The binder covers a patch of strands and adjoining loops on a pentapeptide repeat-containing protein from Elizabethkingia, a surface that mixes charged, polar and aromatic side chains. The binder is a three-helix miniprotein of 86 residues. Every structure and binding effect described here is a computed prediction, not a measurement.

Target sequence: MSTYSIDETFDKINFKDQPLQSGDYEFCTFRNCDFSEADLSDVSFIECQFSECNFSLTKFKKTSFRDVRFNECKLAGIHFENCNSFGLSFRFEGCQILHSSFYQLDLPKTLFRNCRIIETDFTDANLSHAVFEDTDLSGSVFSNTVLERADFRSARYFSIDPSRNKLKKARFSADNLIGLLDNYDLEIDS

Starting binder: GRPEMRRLLEPMEEPYEAAEALYWEAKASDDPEVKAVAVEAIRELIPELEALHEIVAANPDVSESFVELLGEQIEKNYEQAEELEQ

Modelled complex:
């Protein structure tokens, strides 16, 4: 019933209409594929790369992602917390992560480069040493989030309450420190 | 070629998720029995993860990032057990 695929490339496939075979994919590349509304429950991805793929409303129930890279992907309405947690690891570059959730996930050292992460929930997550490089965080929620040594120096539009998050040695630039002060209702004059 | 990593990893998936669920339950509880159950699950998991880590680390076809990930998860499990034992 399940498949095992290694070193394969899947290009321009509509997995919404032609469901991906359940099973294991190792060292596979998915390019320009449409996973919108697909059900990837119990599928395993190990050292796979997704480029220019659409994951809008895709189900990740017990889906395994181990050392997986998303490049130029759209991930909208995704509940990442439903993934299999063993070995869970991501890298995101050029992605849109919209209205999604990383609730309670352990994702230290995760790279978000050149991303738009909009209205996305990081409550109770461990993002220690995570990097938000050139990344828009508009509307995203950080509550009881471990952000120790996380790098926000080039992040934009975040709102992070220092009294509700662990920020020891997190890095910021002088230009974006205002994102730590939203709860004080300050009037800032230029 | 490349190894069939799923066969190495799959046996650990359910034990790992079970220990993680017990950890979060124990972290939200004041009941020492709930904490003790979680510690037992975590400490039973650790040697199996260490054995897996050795196998994976010895394979030159496996990425360094994945080897490091497993090592970091083992360190986390030690820290979780110590936290709950306080």
């Amino acid at each position: 019933m399940s498949t095992y695929s290694i070193d394969e490339t899947f290009d321009k496939i509509n997995f919404k209409d032609q469901p991906l075979q359940s099973g294991d994919y190792e060292f596979c590349t998915f390019r320009n594929c449409d996973f919108s509304e697909a059900d990837l429950s119990d599928v395993s991805f190990i050292e796979c790369q997704f480029s220019e793929c659409n994951f809008s409303l895709t189900k990740f129930k017990k889906t395994s992602f181990r050392d997986v890279r998303f490049n130029e992907c759209k991930l909208a309405g995704i509940h990442f917390e439903n993934c299999n947690s063993f070995g869970l690891s991501f890298r995101f570059e050029g992605c849109q992560i919209l209205h999604s959730s990383f609730y309670q996930l352990d994702l230290p050292k995760t790279l978000f480069r050149n991303c738009r992460i909009i209205e996305t929930d990081f409550t109770d997550a461990n993002l220690s040493h995570a990097v938000f490089e050139d990344t828009d965080l508009s509307g995203s929620v950080f509550s009881n989030t471990v952000l120790e040594r996380a790098d926000f120096r080039s992040a934009r539009y975040f709102s992070i309450d220092p009294s509700r998050n662990k920020l020891k040695k997190a890095r910021f630039s002088a230009d974006n420190l205002i994102g730590l002060l939203d709860n004080y209702d300050l009037e800032i004059d230029s | 070629g490349r190894p069939e990593m799923r066969r190495l990893l799959e046996p650990m998936e359910e034990p790992y998720e079970a220990a993680e669920a017990l950890y979060w339950e124990a972290k939200a509880s004041d009941d020492p029995e709930v904490k003790a159950v979680a510690v037992e699950a975590i400490r039973e998991l650790i040697p199996e993860l260490e054995a897996l880590h050795e196998i994976v680390a010895a394979n030159p076809d496996v990425s360094e990032s994945f080897v490091e990930l497993l090592g970091e998860q083992i360190e986390k499990n030690y820290e979780q057990a110590e936290e709950l034992e306080q």

All three helices meet around target Phe86. Helix 1 also reaches target Asp24 and Arg66, while helix 3 runs past target Asp67, Asp106 and Lys109. Mutations are always in the binder. Each mutant is built on and compared with the baseline, the best design so far, which is initially the starting binder.

## Mutant 1

This mutant combines p.Arg2Lys, p.Met5Val and p.Leu69Ser. Binder Arg2 grazes target Ile6 and Phe27, Met5 has a backbone hydrogen bond with target Glu26, and Leu69 rests against target Gly87 and Ser89.

With these mutations, the predicted association seems to hold, and the baseline is unchanged. Lys2 forms a salt bridge with target Asp7 and Val5 meets target Ile46, but Ser69 makes only glancing contact. Gains on helix 1 may offset lost packing on helix 3.

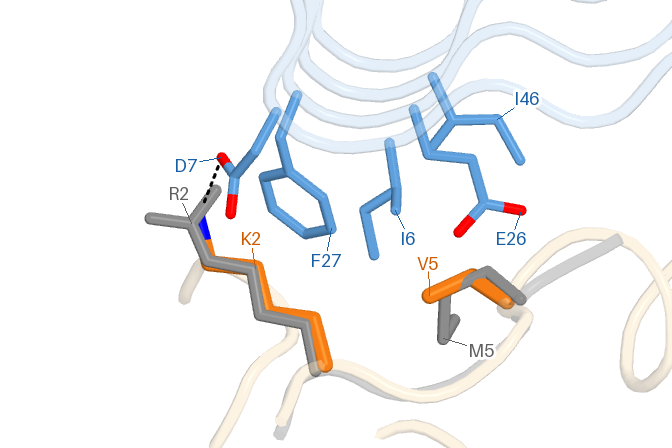
Mutations p.Arg2Lys and p.Met5Val are shown with old side chains in gray, new ones in orange, and target Ile6, Asp7, Glu26, Phe27 and Ile46 in blue. These views use one predicted model apiece and draw its polar contacts as dashes; only those that persist from model to model count as bonds in the text.

## Mutant 2

Two side chains shorten through p.Leu9Val and p.Glu20Asp. Leu9 lies against target Arg66 and Phe86, and Glu20 hydrogen-bonds to target Ser85.

If this pair is tested, it is expected to come out far behind the baseline. No reliable bound structure emerges. Either shorter side chain may fall short of its partners.

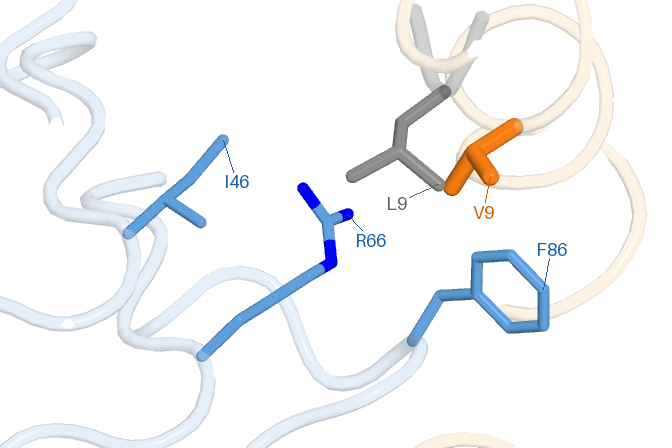
Mutation p.Leu9Val is shown with target Ile46, Arg66 and Phe86.

## Mutant 3

Mutations p.Arg2Leu and p.Met5Asn replace the arginine that brushes target Ile6 and Phe27 and the methionine that has a backbone hydrogen bond with target Glu26.

Here the pair sharply lowers predicted binding. The binder cannot be placed with confidence, so contacts do not explain why these replacements fare worse than those in mutant 1.

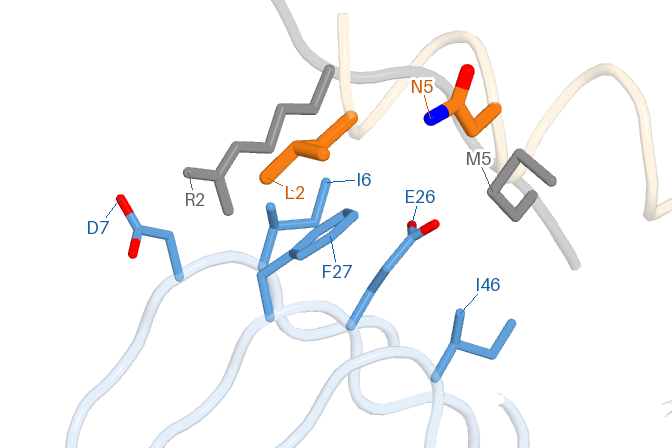
Mutations p.Arg2Leu and p.Met5Asn appear beside target Ile6, Glu26 and Phe27.

## Mutant 4

Binder Leu9 touches target Arg66 and Phe86, whereas Val62, in a binder loop, has no consistent partner. The change is p.Leu9Asp with p.Val62Thr.

The modelled hold on the target is far looser, with no dependable binding geometry. A carboxylate beside the ring of target Phe86 is a plausible cause, although the mutations are not separated.

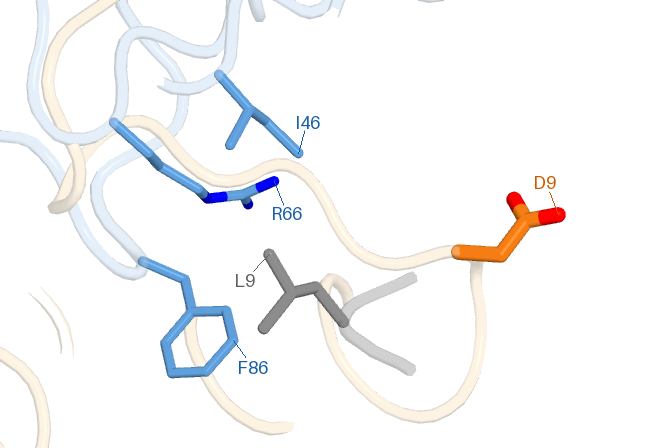
Mutation p.Leu9Asp is overlaid on the baseline pose near target Ile46, Arg66 and Phe86.

## Mutant 5

This mutant pairs p.Leu49Lys with p.Phe66Tyr. Binder Leu49 sits against target Phe86, and binder Phe66 against target Arg66.

With both mutations, the predicted association seems to deteriorate severely, leaving the interface undefined. Burying a lysine charge against target Phe86 is probably costly, though the tyrosine may contribute.

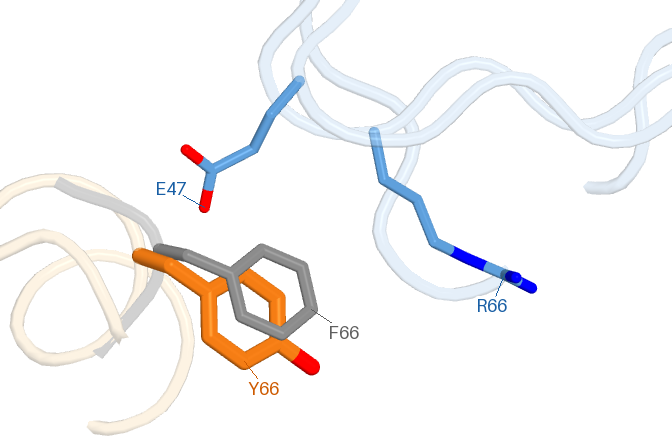
Mutation p.Phe66Tyr is superimposed on the baseline pose beside target Glu47 and Arg66.

## Mutant 6

The mutations are p.Glu14Pro, p.Glu17Ser and p.Ser65Arg. Glu14 has no lasting target contact, Glu17 skims target Lys62, Asn84 and Ser85, and Ser65 hydrogen-bonds to target Asp67.

If tested, this mutant is predicted to finish far behind the baseline. Its placement is uncertain. Proline is the likeliest culprit, since it lacks the amide hydrogen that a helix needs and could distort helix 1.

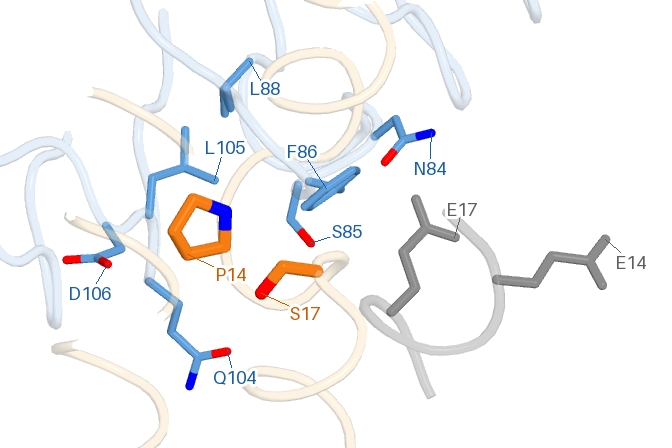
Mutations p.Glu17Ser and p.Glu14Pro are laid over the baseline pose near target Asn84, Ser85 and Phe86.

## Mutant 7

This mutant carries p.Glu4Ile, p.Leu9Glu and p.Ser65His. Glu4 contacts target Tyr4, Leu9 contacts target Arg66 and Phe86, and Ser65 hydrogen-bonds to target Asp67.

Here the combination greatly lowers computed binding and yields no trustworthy complex. Together with mutants 2 and 4, it suggests that position 9 needs the reach and nonpolar character of leucine, although each case includes other mutations.

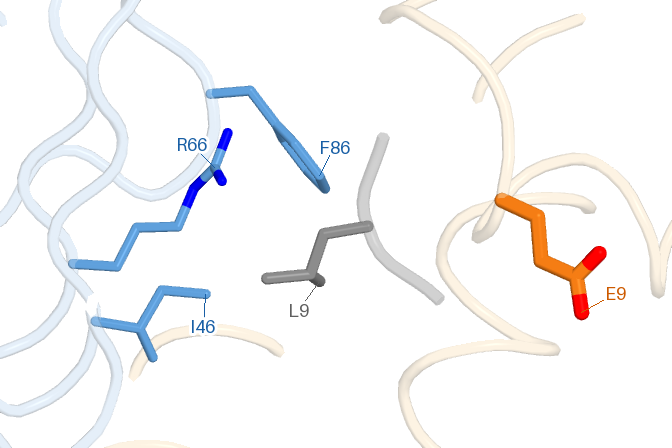
Mutation p.Leu9Glu is placed on the baseline pose with target Ile46, Arg66 and Phe86.

## Mutant 8

Binder Pro3 lightly contacts target Tyr4 and Glu26, and Leu49 leans on target Phe86. The change is p.Pro3Ala with p.Leu49Met.

The predicted hold is neither tighter nor looser, so neither mutation is kept. Ala3 has no regular partner, while Met49 preserves the contact with target Phe86. Flexible, nonpolar methionine apparently substitutes for leucine more readily than lysine does.

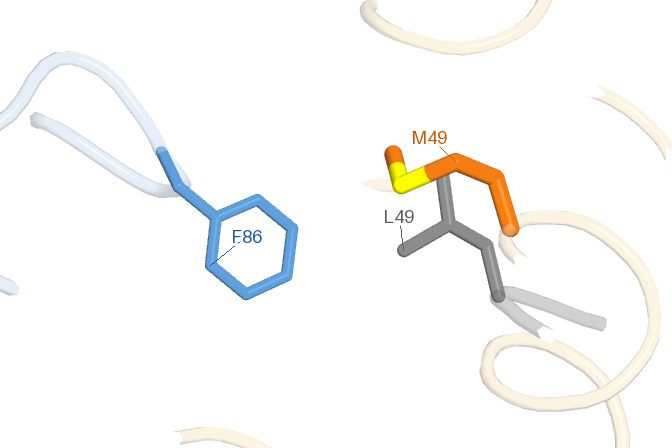
Mutation p.Leu49Met is shown next to target Phe86.

## Mutant 9

The mutations are p.Arg6Lys and p.Glu13Phe. Binder Arg6 forms a salt bridge with target Asp24. Glu13 pairs with target Arg66, hydrogen-bonds to target Asn84 and touches target Phe86.

With this pair, the modelled association seems to deteriorate drastically, and no clear binding mode remains. Phenylalanine cannot make glutamate's polar bonds, and lysine offers fewer hydrogen-bond donors than arginine, so either could be responsible.

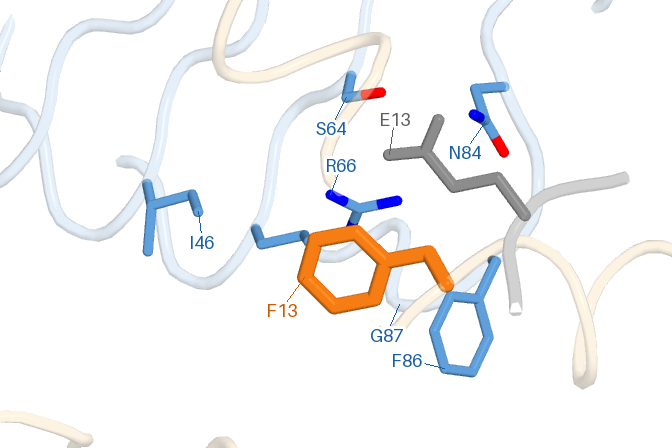
Mutation p.Glu13Phe is overlaid on the baseline pose among target Ser64, Arg66, Asn84 and Phe86.

## Mutant 10

This mutant joins p.Glu17Ser to p.Leu49Met. Glu17 just reaches target Lys62, Asn84 and Ser85, and Leu49 abuts target Phe86.

If tested, the pair is expected to come out ahead, and it becomes the baseline. Ser17 grazes target Ser85, and Met49 stays against target Phe86. The level result for methionine in mutant 8 hints that serine matters, but neither mutation is isolated, and the contacts do not explain the gain.

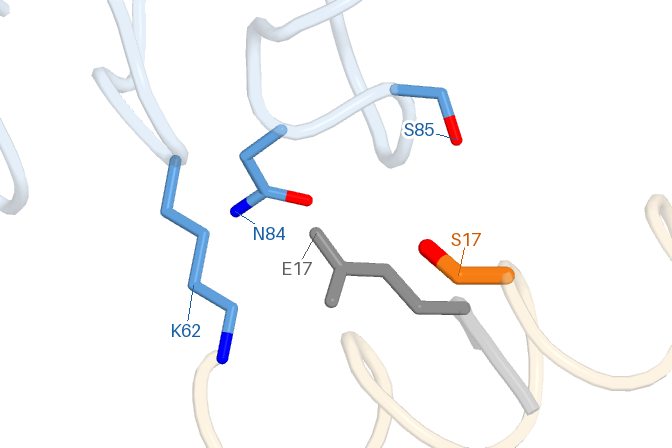
Mutation p.Glu17Ser appears with target Lys62, Asn84 and Ser85.

## Mutant 11

The mutations are p.Glu13Thr and p.Gln73Lys. In the baseline, Glu13 hydrogen-bonds to target Asn84 and touches target Phe86, while Gln73 hydrogen-bonds to the backbone of target Gly87.

Here the pair lowers predicted binding. Lys73 gains a salt bridge and a backbone hydrogen bond with target Asp106, but Thr13 merely rests against target Asn84. The new bonds apparently fail to offset losses at position 13 and at binder Ser65 and Phe66.

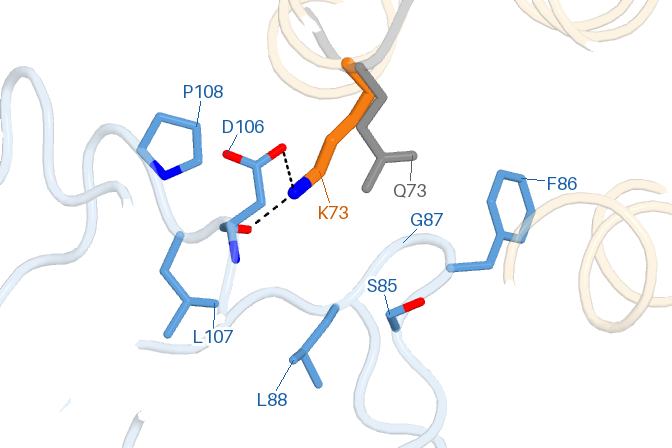
Mutation p.Gln73Lys is shown near target Ser85, Gly87 and Asp106.

## Mutant 12

This mutant combines p.Glu13Tyr, p.Phe66Asp and p.Glu68Trp. Glu13 engages target Asn84 and Phe86, binder Phe66 lies on target Arg66, and Glu68 forms a salt bridge with target Lys109.

With these mutations, the computed association seems to deteriorate steeply, and the bound arrangement is unresolved. As in mutant 9, an aromatic ring may suit position 13 poorly, though the other mutations could share the blame.

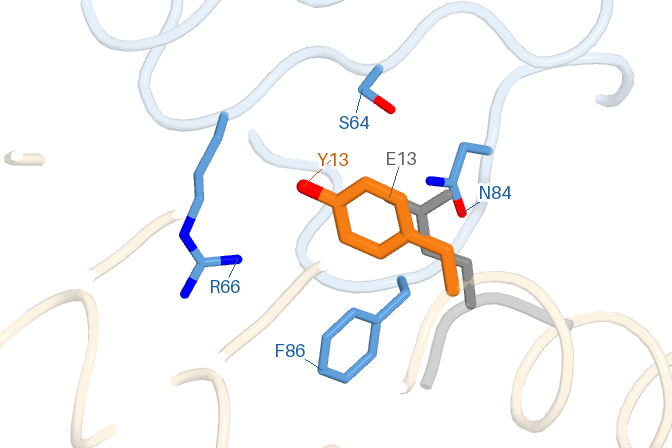
Mutation p.Glu13Tyr is drawn with target Ser64, Arg66, Asn84 and Phe86.

## Mutant 13

Binder Glu72 and Lys76 form closely packed salt bridges with target Lys109 and Asp106, respectively. The change, p.Glu72Asp with p.Lys76Arg, conserves both charges.

The predicted hold is tighter, and both mutations enter the baseline. Asp72 retains the bridge to target Lys109, while Arg76 lies against target Asp106 without a salt bridge in this model. The charges remain complementary, but no new contact accounts for the improvement.

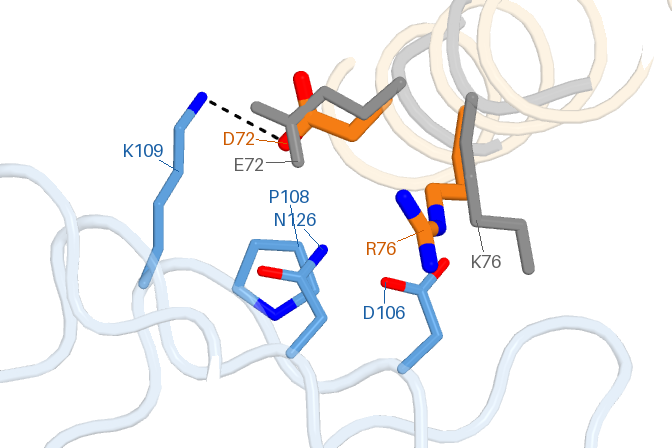
Mutations p.Glu72Asp and p.Lys76Arg appear beside target Asp106, Pro108, Lys109 and Asn126.

## Mutant 14

The mutations are p.Glu10Lys, p.Ser65Arg and p.Phe66Trp. Glu10 has no stable target partner, Ser65 hydrogen-bonds to target Asp67, and binder Phe66 touches target Arg66.

If tested, this mutant is predicted to finish ahead of the baseline, and all three mutations are carried forward. Lys10 and Arg65 form salt bridges with target Asp24 and Asp67, respectively. Trp66 spreads over target Ile46, Glu47 and Arg66 and hydrogen-bonds to that glutamate. Better charge matching and broader packing probably outweigh contacts lost by binder Glu13 and Glu20.

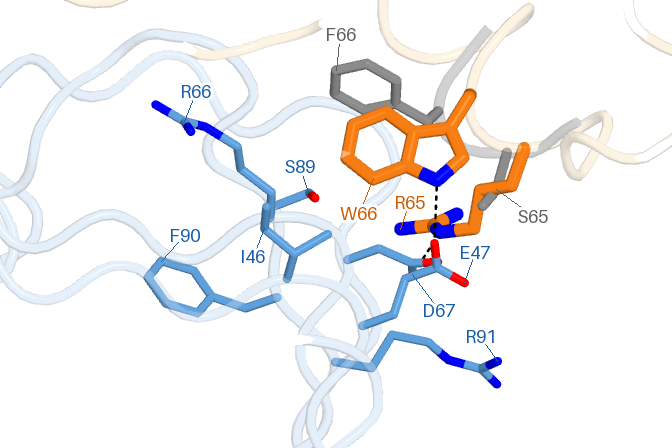
Mutations p.Phe66Trp and p.Ser65Arg are shown with target Ile46, Glu47, Arg66 and Asp67.

## Mutant 15

This mutant pairs p.Arg6Asn with p.Glu13Ser. Binder Arg6 rests on target Tyr4 and forms a salt bridge with target Asp24, while Glu13 forms one with target Arg66.

Here the pair lowers modelled binding by a wide margin. Asn6 hydrogen-bonds to target Asp24, Glu26 and Arg66, and Ser13 touches target Phe86. However, both salt bridges vanish, and binder Met49 leaves target Phe86. Neutral hydrogen bonds appear to be poor replacements for these charge pairs.

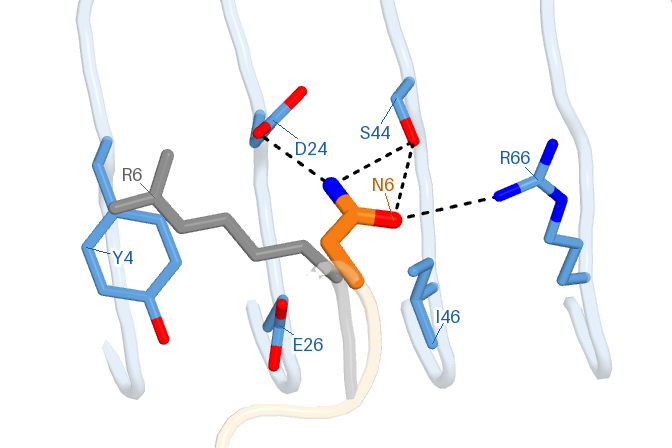
Mutation p.Arg6Asn is drawn among target Tyr4, Asp24, Glu26 and Arg66.

## Mutant 16

Binder Trp66 covers target Ile46, Glu47 and Arg66, and Leu69 contacts target Gly87 and Ser89. The change is p.Trp66Glu with p.Leu69Val.

The computed hold is tighter, and both mutations are kept. Binder Glu66 forms a salt bridge with target Arg66, Val69 stays against target Gly87, and Glu13 gains hydrogen bonds to target Ser64 and Asn84. These polar gains may outweigh both the reduced packing and the repulsion between Glu66 and nearby target Glu47.

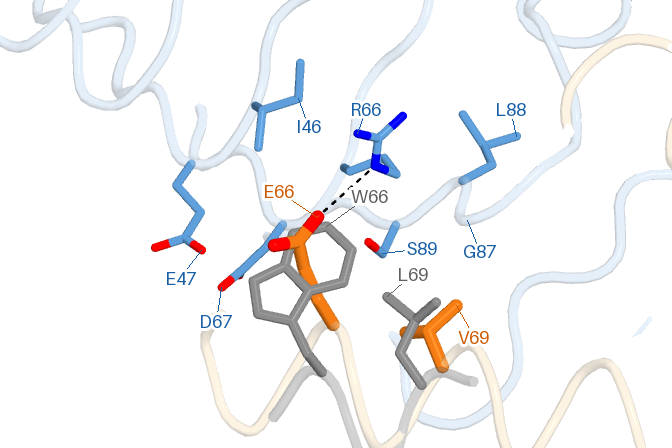
Mutations p.Trp66Glu and p.Leu69Val appear with target Glu47, Arg66, Gly87 and Ser89.

## The resulting design and the target's preferences

Mutant 16 is the best design overall and is predicted to bind far better than the starting binder. Relative to that sequence, it carries p.Glu10Lys, p.Glu17Ser, p.Leu49Met, p.Ser65Arg, p.Phe66Glu, p.Leu69Val, p.Glu72Asp and p.Lys76Arg, and its interface is modelled with confidence.

Final binder: GRPEMRRLLKPMEEPYSAAEALYWEAKASDDPEVKAVAVEAIRELIPEMEALHEIVAANPDVSEREVEVLGDQIERNYEQAEELEQ

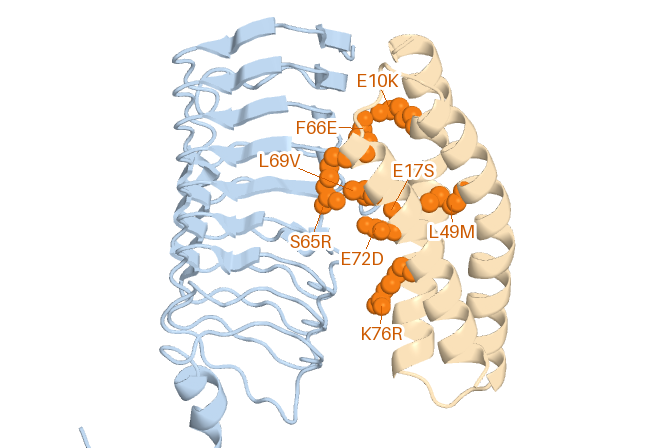
The final complex shows the target in pale blue and the binder in pale orange, with side chains that differ from the start as orange spheres.

The predictions favor a nonpolar pocket around target Phe86, built from binder Leu9, Met12, Tyr16, Leu52, Leu70 and methionine or leucine at position 49. Beside it, binder Ser17 and Gln73 hydrogen-bond to the target loop that bears this phenylalanine.

Around the pocket, they favor complementary charges. Binder Arg6 and Lys10 face target Asp24, and binder Glu13 and Glu66 face target Arg66. Along helix 3, Arg65 meets target Asp67, Glu68 and Asp72 meet target Lys109, and Arg76 meets target Asp106.

Because every mutant changes several residues, preferences at single positions remain inferences. Within that limit, the predictions argue against shorter or charged residues at binder position 9, lysine at 49, proline in the middle of helix 1, leucine at 2 combined with asparagine at 5, and replacement of Arg6 or Glu13.